# Side-chain changes in a minibinder against a copper-binding protein

Our target is a four-helix bundle copper-binding protein from Chitinophagaceae.

Target sequence: MITVTSHQTQACFEAWINCENLLVNLAEVKNTFSRKFSKIIDECAMICMGTFHAIKSYSPNISNLALLCVGICEECAELCEEQEEERFRECARICRDCSQKISELAYSSNS

Starting binder sequence: MTLFEKVEKLFDEIAELMKKLTGATEEEKEEIVEEIKEKMGKVAVLAAEYLGGNDPKAIIFKEKFKERNFLFILNQ

Predicted starting complex, target first:
């Protein structure tokens, strides 16, 4: 039985909007980052929004989406932590917080 | 209401609409899909305002959001 809390939905929302904010600003920085980095941030934004929606809709895919969300958030955080700029370090903290809060959904409902 | 609360409410409404798609006639499905699109548009506007309002970046975000996230949500 899965119990979803407002902290989990809020964590997904915060990770989503912070990744989107980074993406819109990366277009100005002109290729200082690899295509892999930009792709991971885009995937993180998408999976966080998808997980947010899955939680709100009581989707049967919650645990699978949460599992992907955990992995992608951690990869995004690792890449962000390699940057010195504070906006990336803040995004990393938000993504790791999301991963931690979502992990219960990823692992407790798998069959 | 905070941005989170506004977005959360819209996704709650979208989730209820998606439940109605099961068993709906083709005419009902068209209407439900249009209502979902309208609510996703409101989410995109709210997020774009947070990201920069009338900034060209916010406009690019709105276009990508409609294509990327709408299809992703419908295919869940």

All the structures and binding effects here are predicted by computation, and none is an experimental measurement.

## 1. Ala15→Tyr

We begin in the binder's first helix with Ala15→Tyr, which far outperforms the starting design in silico. Alanine touches only target Ser57, whereas tyrosine also reaches target Lys56 and hydrogen-bonds to target His53. That longer reach probably helps, although the whole pose shifts too, giving binder Tyr50 new contacts with target Gln10 and Phe13. This variant becomes the running best.

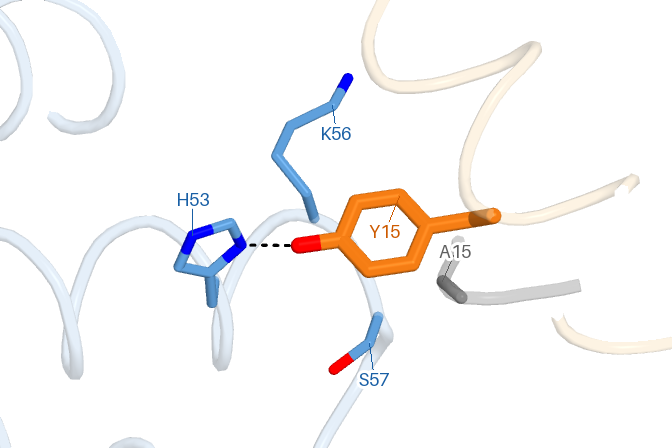
Ala15→Tyr beside target His53, Lys56 and Ser57, with the old side chain gray, the new one orange and target residues blue. Here and below, any dashes link polar atoms that lie close in one sampled model; the text goes by what most predictions agree on, which may be fewer bonds.

## 2. Ile60→Glu

Next comes Ile60→Glu in the third helix, and the calculation favors it. Both side chains rest against target Val24, and binder Lys57 loses a hydrogen bond to target Asn25, so the contacts do not explain the gain. Perhaps this position is partly exposed to water and suits a charged group. We carry Glu60 forward with Tyr15.

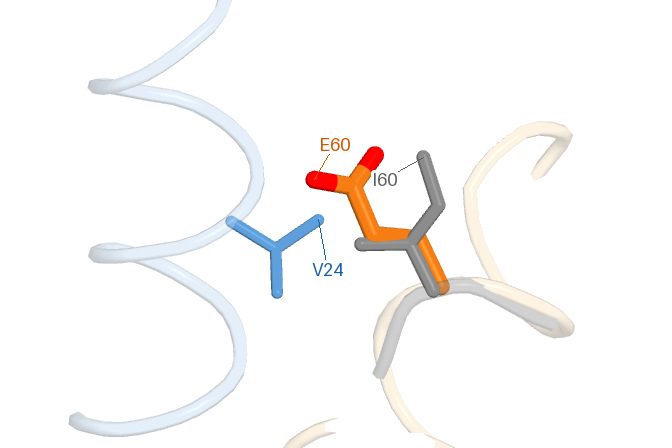
Ile60→Glu next to target Val24.

## 3. Glu8→Arg

Glu8→Arg, in the first helix, is strongly disfavored by the calculation. The glutamate forms a salt bridge with target Lys56; with arginine, the binder cannot be placed reliably. A likely reason is that reversing the charge turns attraction into repulsion. We keep the glutamate.

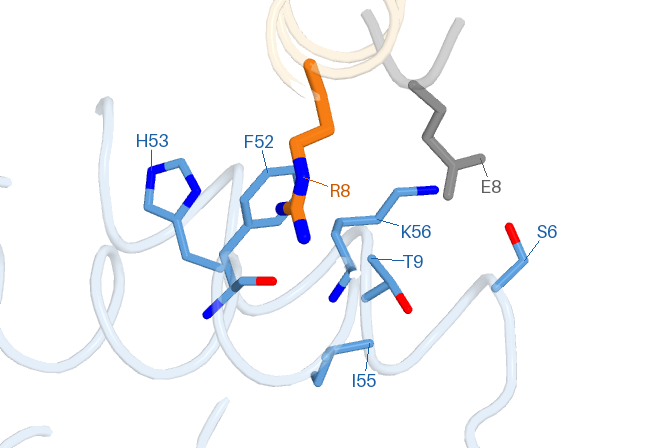
Glu8→Arg laid onto the earlier pose, near target residues including Thr9, Phe52 and Lys56.

## 4. Leu51→Trp

In the second helix, Leu51→Trp underperforms the running best in silico by a wide margin. Leucine fits against target Ile17, Asn18 and Asn21. The variant has no dependable pose, so we can only suspect that the large indole ring is a poor fit there. Leucine stays.

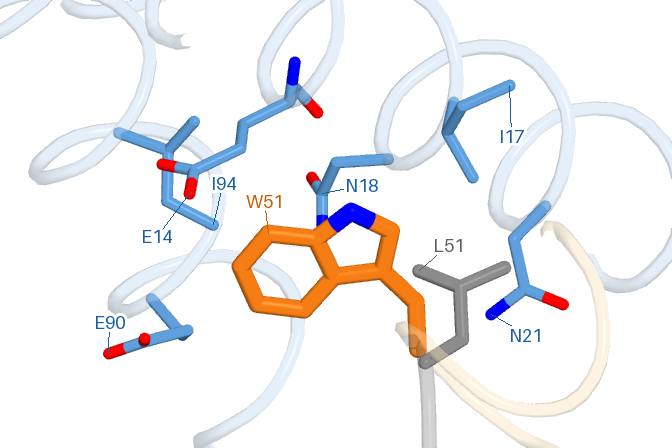
Leu51→Trp with target residues including Glu14, Ile17, Asn18 and Asn21.

## 5. Phe65→Pro

The calculation heavily disfavors Phe65→Pro. The phenylalanine lies against target Trp16 and Ile17, while the variant's placement is uncertain. Proline removes the aromatic ring and lacks the backbone NH that a helix uses for hydrogen bonding, so it may damage both the contact and the third helix itself. We set it aside.

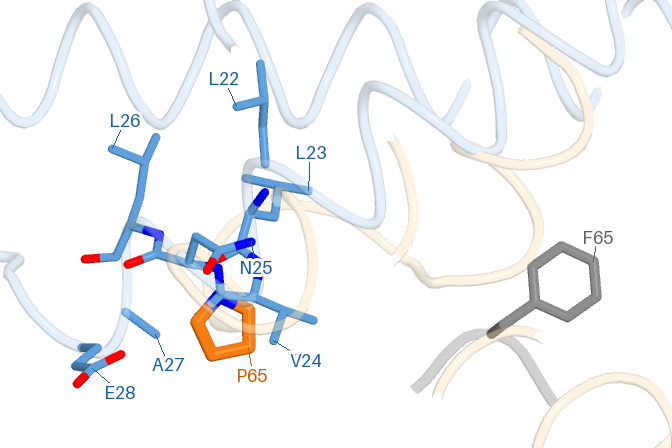
Phe65→Pro superimposed on the earlier pose, with target residues Leu22 through Glu28.

## 6. Phe72→Lys

Farther along that helix, Phe72→Lys greatly underperforms in silico. The ring covers target Met49, Gly50 and His53, but lysine finds no lasting partner. Glycine, having no side chain, leaves a shallow spot on a helix, which plausibly suits a flat ring better than a flexible, charged chain. The running best is unchanged.

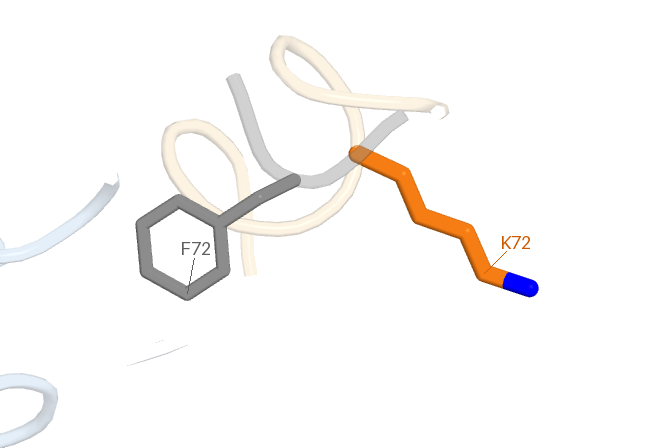
Phe72→Lys with the old binder laid onto the new pose and no target residue near enough to draw.

## 7. Tyr50→His

Back in the second helix, Tyr50→His is sharply disfavored by the calculation. Consider how much this tyrosine does: it hydrogen-bonds to target Gln10 and Glu14 and lies against target Phe13, Glu14 and Ile17. Histidine instead meets only target Asn21, with a hydrogen bond, and neighboring binder Leu51 loses target Ile17 and Asn18. The smaller, more polar ring apparently cannot span the same patch, so we retain tyrosine.

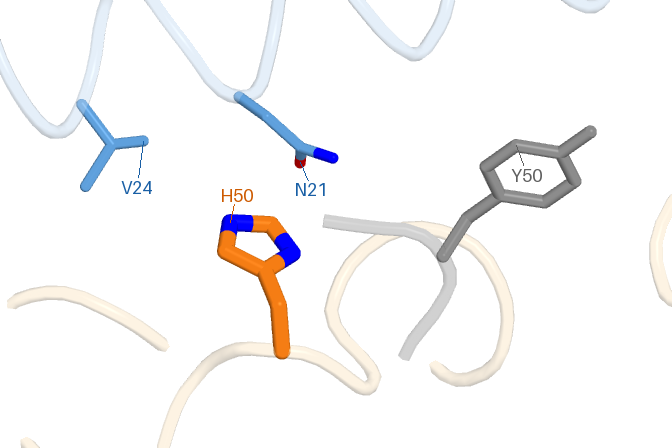
Tyr50→His near target Asn21 and Val24, with the old binder laid onto the new pose.

## 8. Ala58→Thr

Ala58→Thr, early in the third helix, underperforms in silico and is dropped. Neither residue makes a consistent contact with the target, though binder Arg68 loses touch with target Met49. The effect may be indirect, since threonine branches close to the backbone and suits helices less well than alanine.

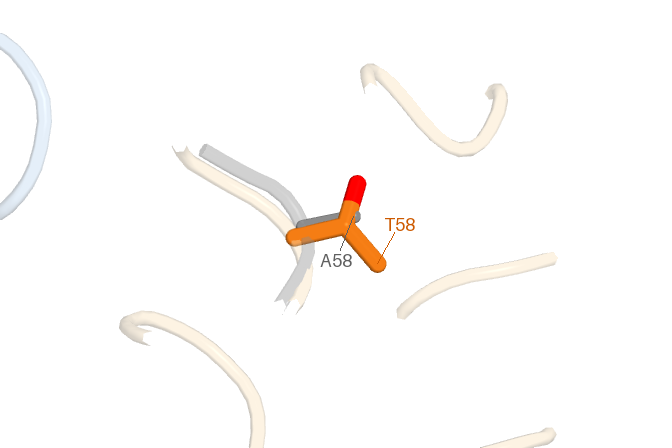
Ala58→Thr, with no target residue close enough to show.

## 9. Leu51→Gly

With Leu51→Gly, the design is strongly disfavored by the calculation. Glycine makes a backbone hydrogen bond to target Asn21 but gives up leucine's packing on that residue and on target Ile17 and Asn18. Lost nonpolar surface and a more flexible helix could both contribute. We stay with leucine.

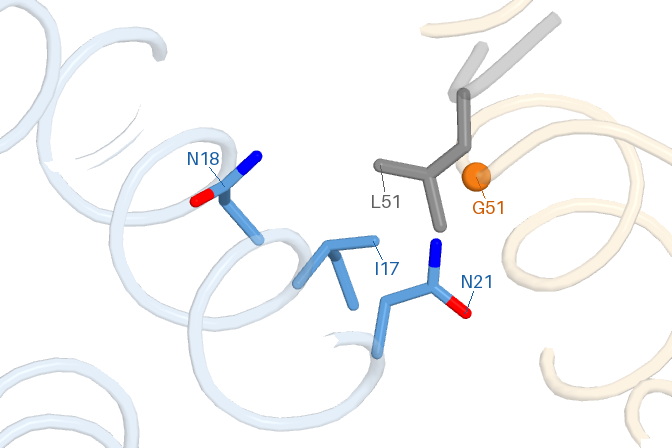
Leu51→Gly facing target Ile17, Asn18 and Asn21.

## 10. Phe4→Leu

Near the start of the first helix, Phe4→Leu underperforms the running best in silico. Phenylalanine reaches target Thr9, Gln10, Phe13 and Phe52; leucine keeps only Gln10 and Phe13. Being hydrophobic seems insufficient here without the breadth of the ring, which we keep.

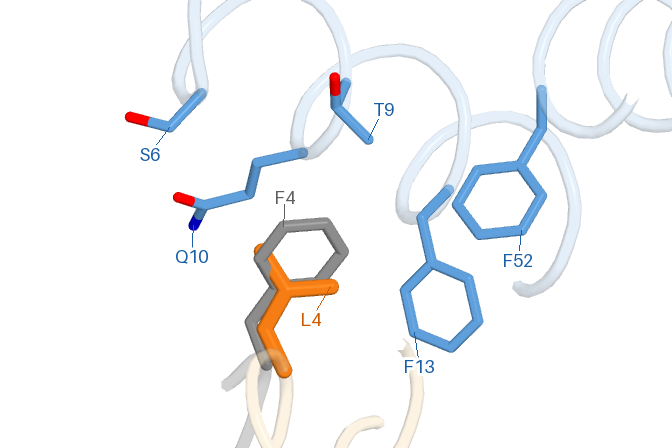
Phe4→Leu among target Ser6, Thr9, Gln10, Phe13 and Phe52.

## 11. Asn69→His

The calculation disfavors Asn69→His, in the third helix, by a large margin. Asparagine touches target Trp16 and hydrogen-bonds to target His53. Histidine trades that bond for bonds to target Trp16 and Glu20 and also touches target Met49. Notice that new contacts need not mean better predicted binding: binder Asp55, Phe61 and Arg68 all lose interactions, suggesting that the larger residue unsettles the fit. Asparagine remains.

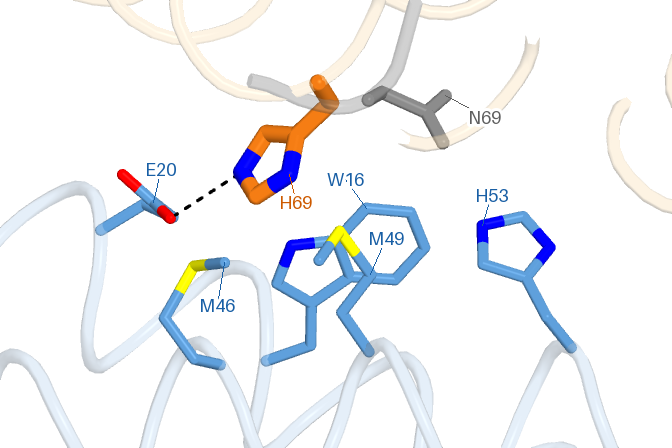
Asn69→His with target Trp16, Glu20, Met46, Met49 and His53.

## 12. Val7→Met

Val7→Met, in the first helix, underperforms in silico. Either residue touches just target Phe13, but with methionine, binder Tyr50 loses its own contact with that ring. The longer chain may interfere with this shared packing, and we leave valine in place.

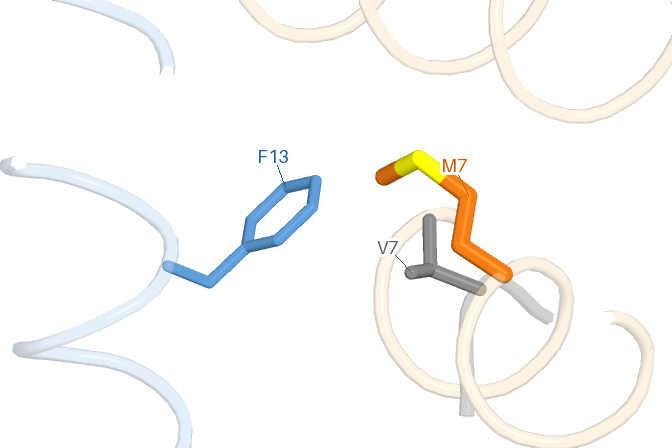
Val7→Met against target Phe13.

## 13. Glu60→Leu

Glu60→Leu is disfavored by the calculation. The contact with target Val24 persists, while binder Lys57 regains its hydrogen bond to target Asn25 but approaches the like charge of target Arg87. Glutamate now ranks above both isoleucine and leucine, possibly because its negative charge offsets the nearby positive ones. It stays.

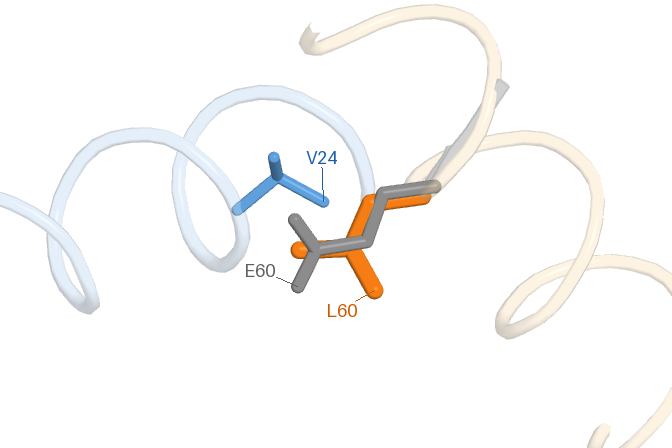
Glu60→Leu beside target Val24.

## 14. Phe11→Ile

In the first helix, Phe11→Ile far outperforms the running best in silico. Phenylalanine contacts target Trp16, Phe52 and His53, whereas isoleucine sits against target Phe52 and Lys56. A more compact side chain may let the helices settle together more comfortably, though the contacts alone do not explain so large a gain. Ile11 joins the running best.

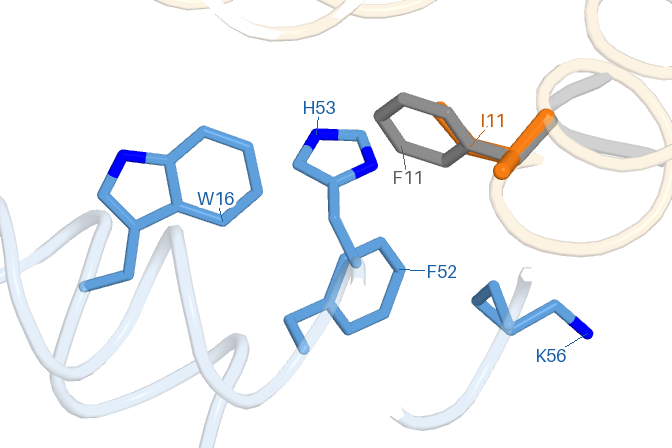
Phe11→Ile with target Trp16, Phe52, His53 and Lys56.

## 15. Phe4→Pro

Against that design, Phe4→Pro is heavily disfavored by the calculation. Proline retains target Gln10 but loses target Thr9, Phe13 and Phe52, and the salt bridge from binder Glu8 to target Lys56 disappears. As with leucine, the missing ring probably matters, and proline may also distort the helix. We discard the change.

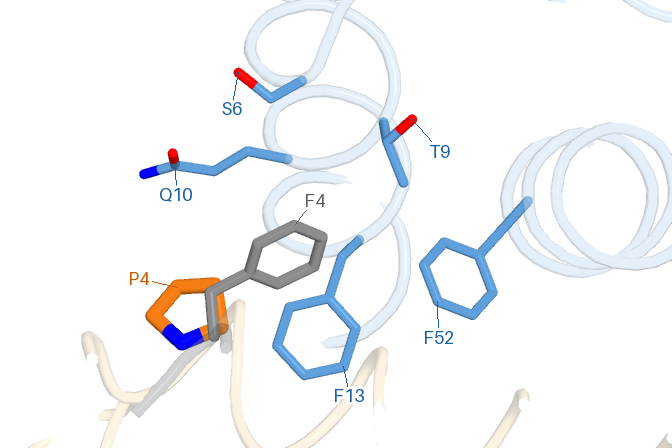
Phe4→Pro near target Ser6, Thr9, Gln10, Phe13 and Phe52.

## 16. Leu51→Gln

Leu51→Gln underperforms greatly in silico and is not kept. Glutamine touches and hydrogen-bonds to target Asn21 but loses leucine's contacts with target Ile17 and Asn18, while binder Asp55 loses its own bond to that same Asn21. Together with tryptophan and glycine, this suggests a site suited to a medium-sized nonpolar side chain.

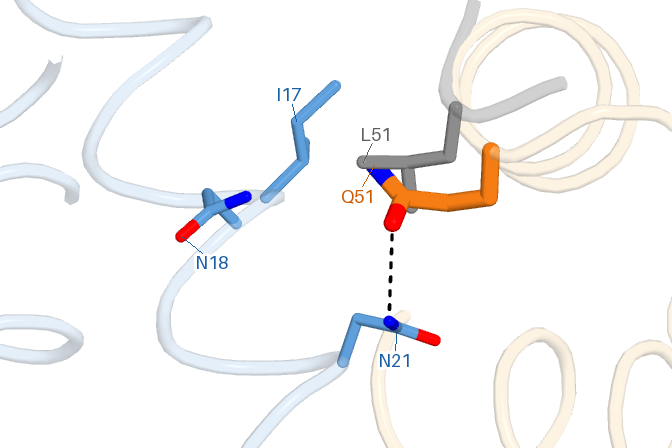
Leu51→Gln alongside target Ile17, Asn18 and Asn21.

## What this target wants from a binder

The best design overall comes from trial 14. It combines Ala15→Tyr, Ile60→Glu and Phe11→Ile, far outperforms the start in silico, and has a confidently predicted interface.

Its sequence: MTLFEKVEKLIDEIYELMKKLTGATEEEKEEIVEEIKEKMGKVAVLAAEYLGGNDPKAIEFKEKFKERNFLFILNQ

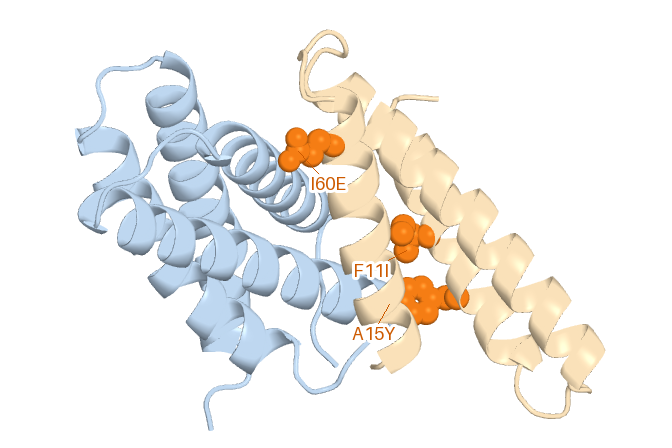
The whole final complex, with the target pale blue, the binder pale orange and side chains that differ from the start as orange spheres.

The predictions favor a nonpolar face with carefully matched side-chain sizes. Binder Phe4 spans target Phe13 and Phe52, binder Phe65 covers target Trp16 and Ile17, and binder Phe72 lies over target Met49, Gly50 and His53. Alongside those rings, aliphatic residues fare best among those tried at binder Val7, Ile11 and Leu51.

The predictions also favor well-placed polar groups. Binder Tyr50 hydrogen-bonds to target Gln10 and Glu14, and binder Tyr15 and Asn69 to target His53. Glutamate is preferred at binder position 8, opposite target Lys56, and at position 60. The modelled salt bridges from binder Asp12 to target Lys56, and from binder Arg68 to target Glu20 and Asp42, go untested.

What the predictions disfavor is a positive charge facing target Lys56, shrinking the binder's rings at positions 4, 50, 65 or 72, putting proline or glycine at helical contact sites, and trading established packing for a new hydrogen bond.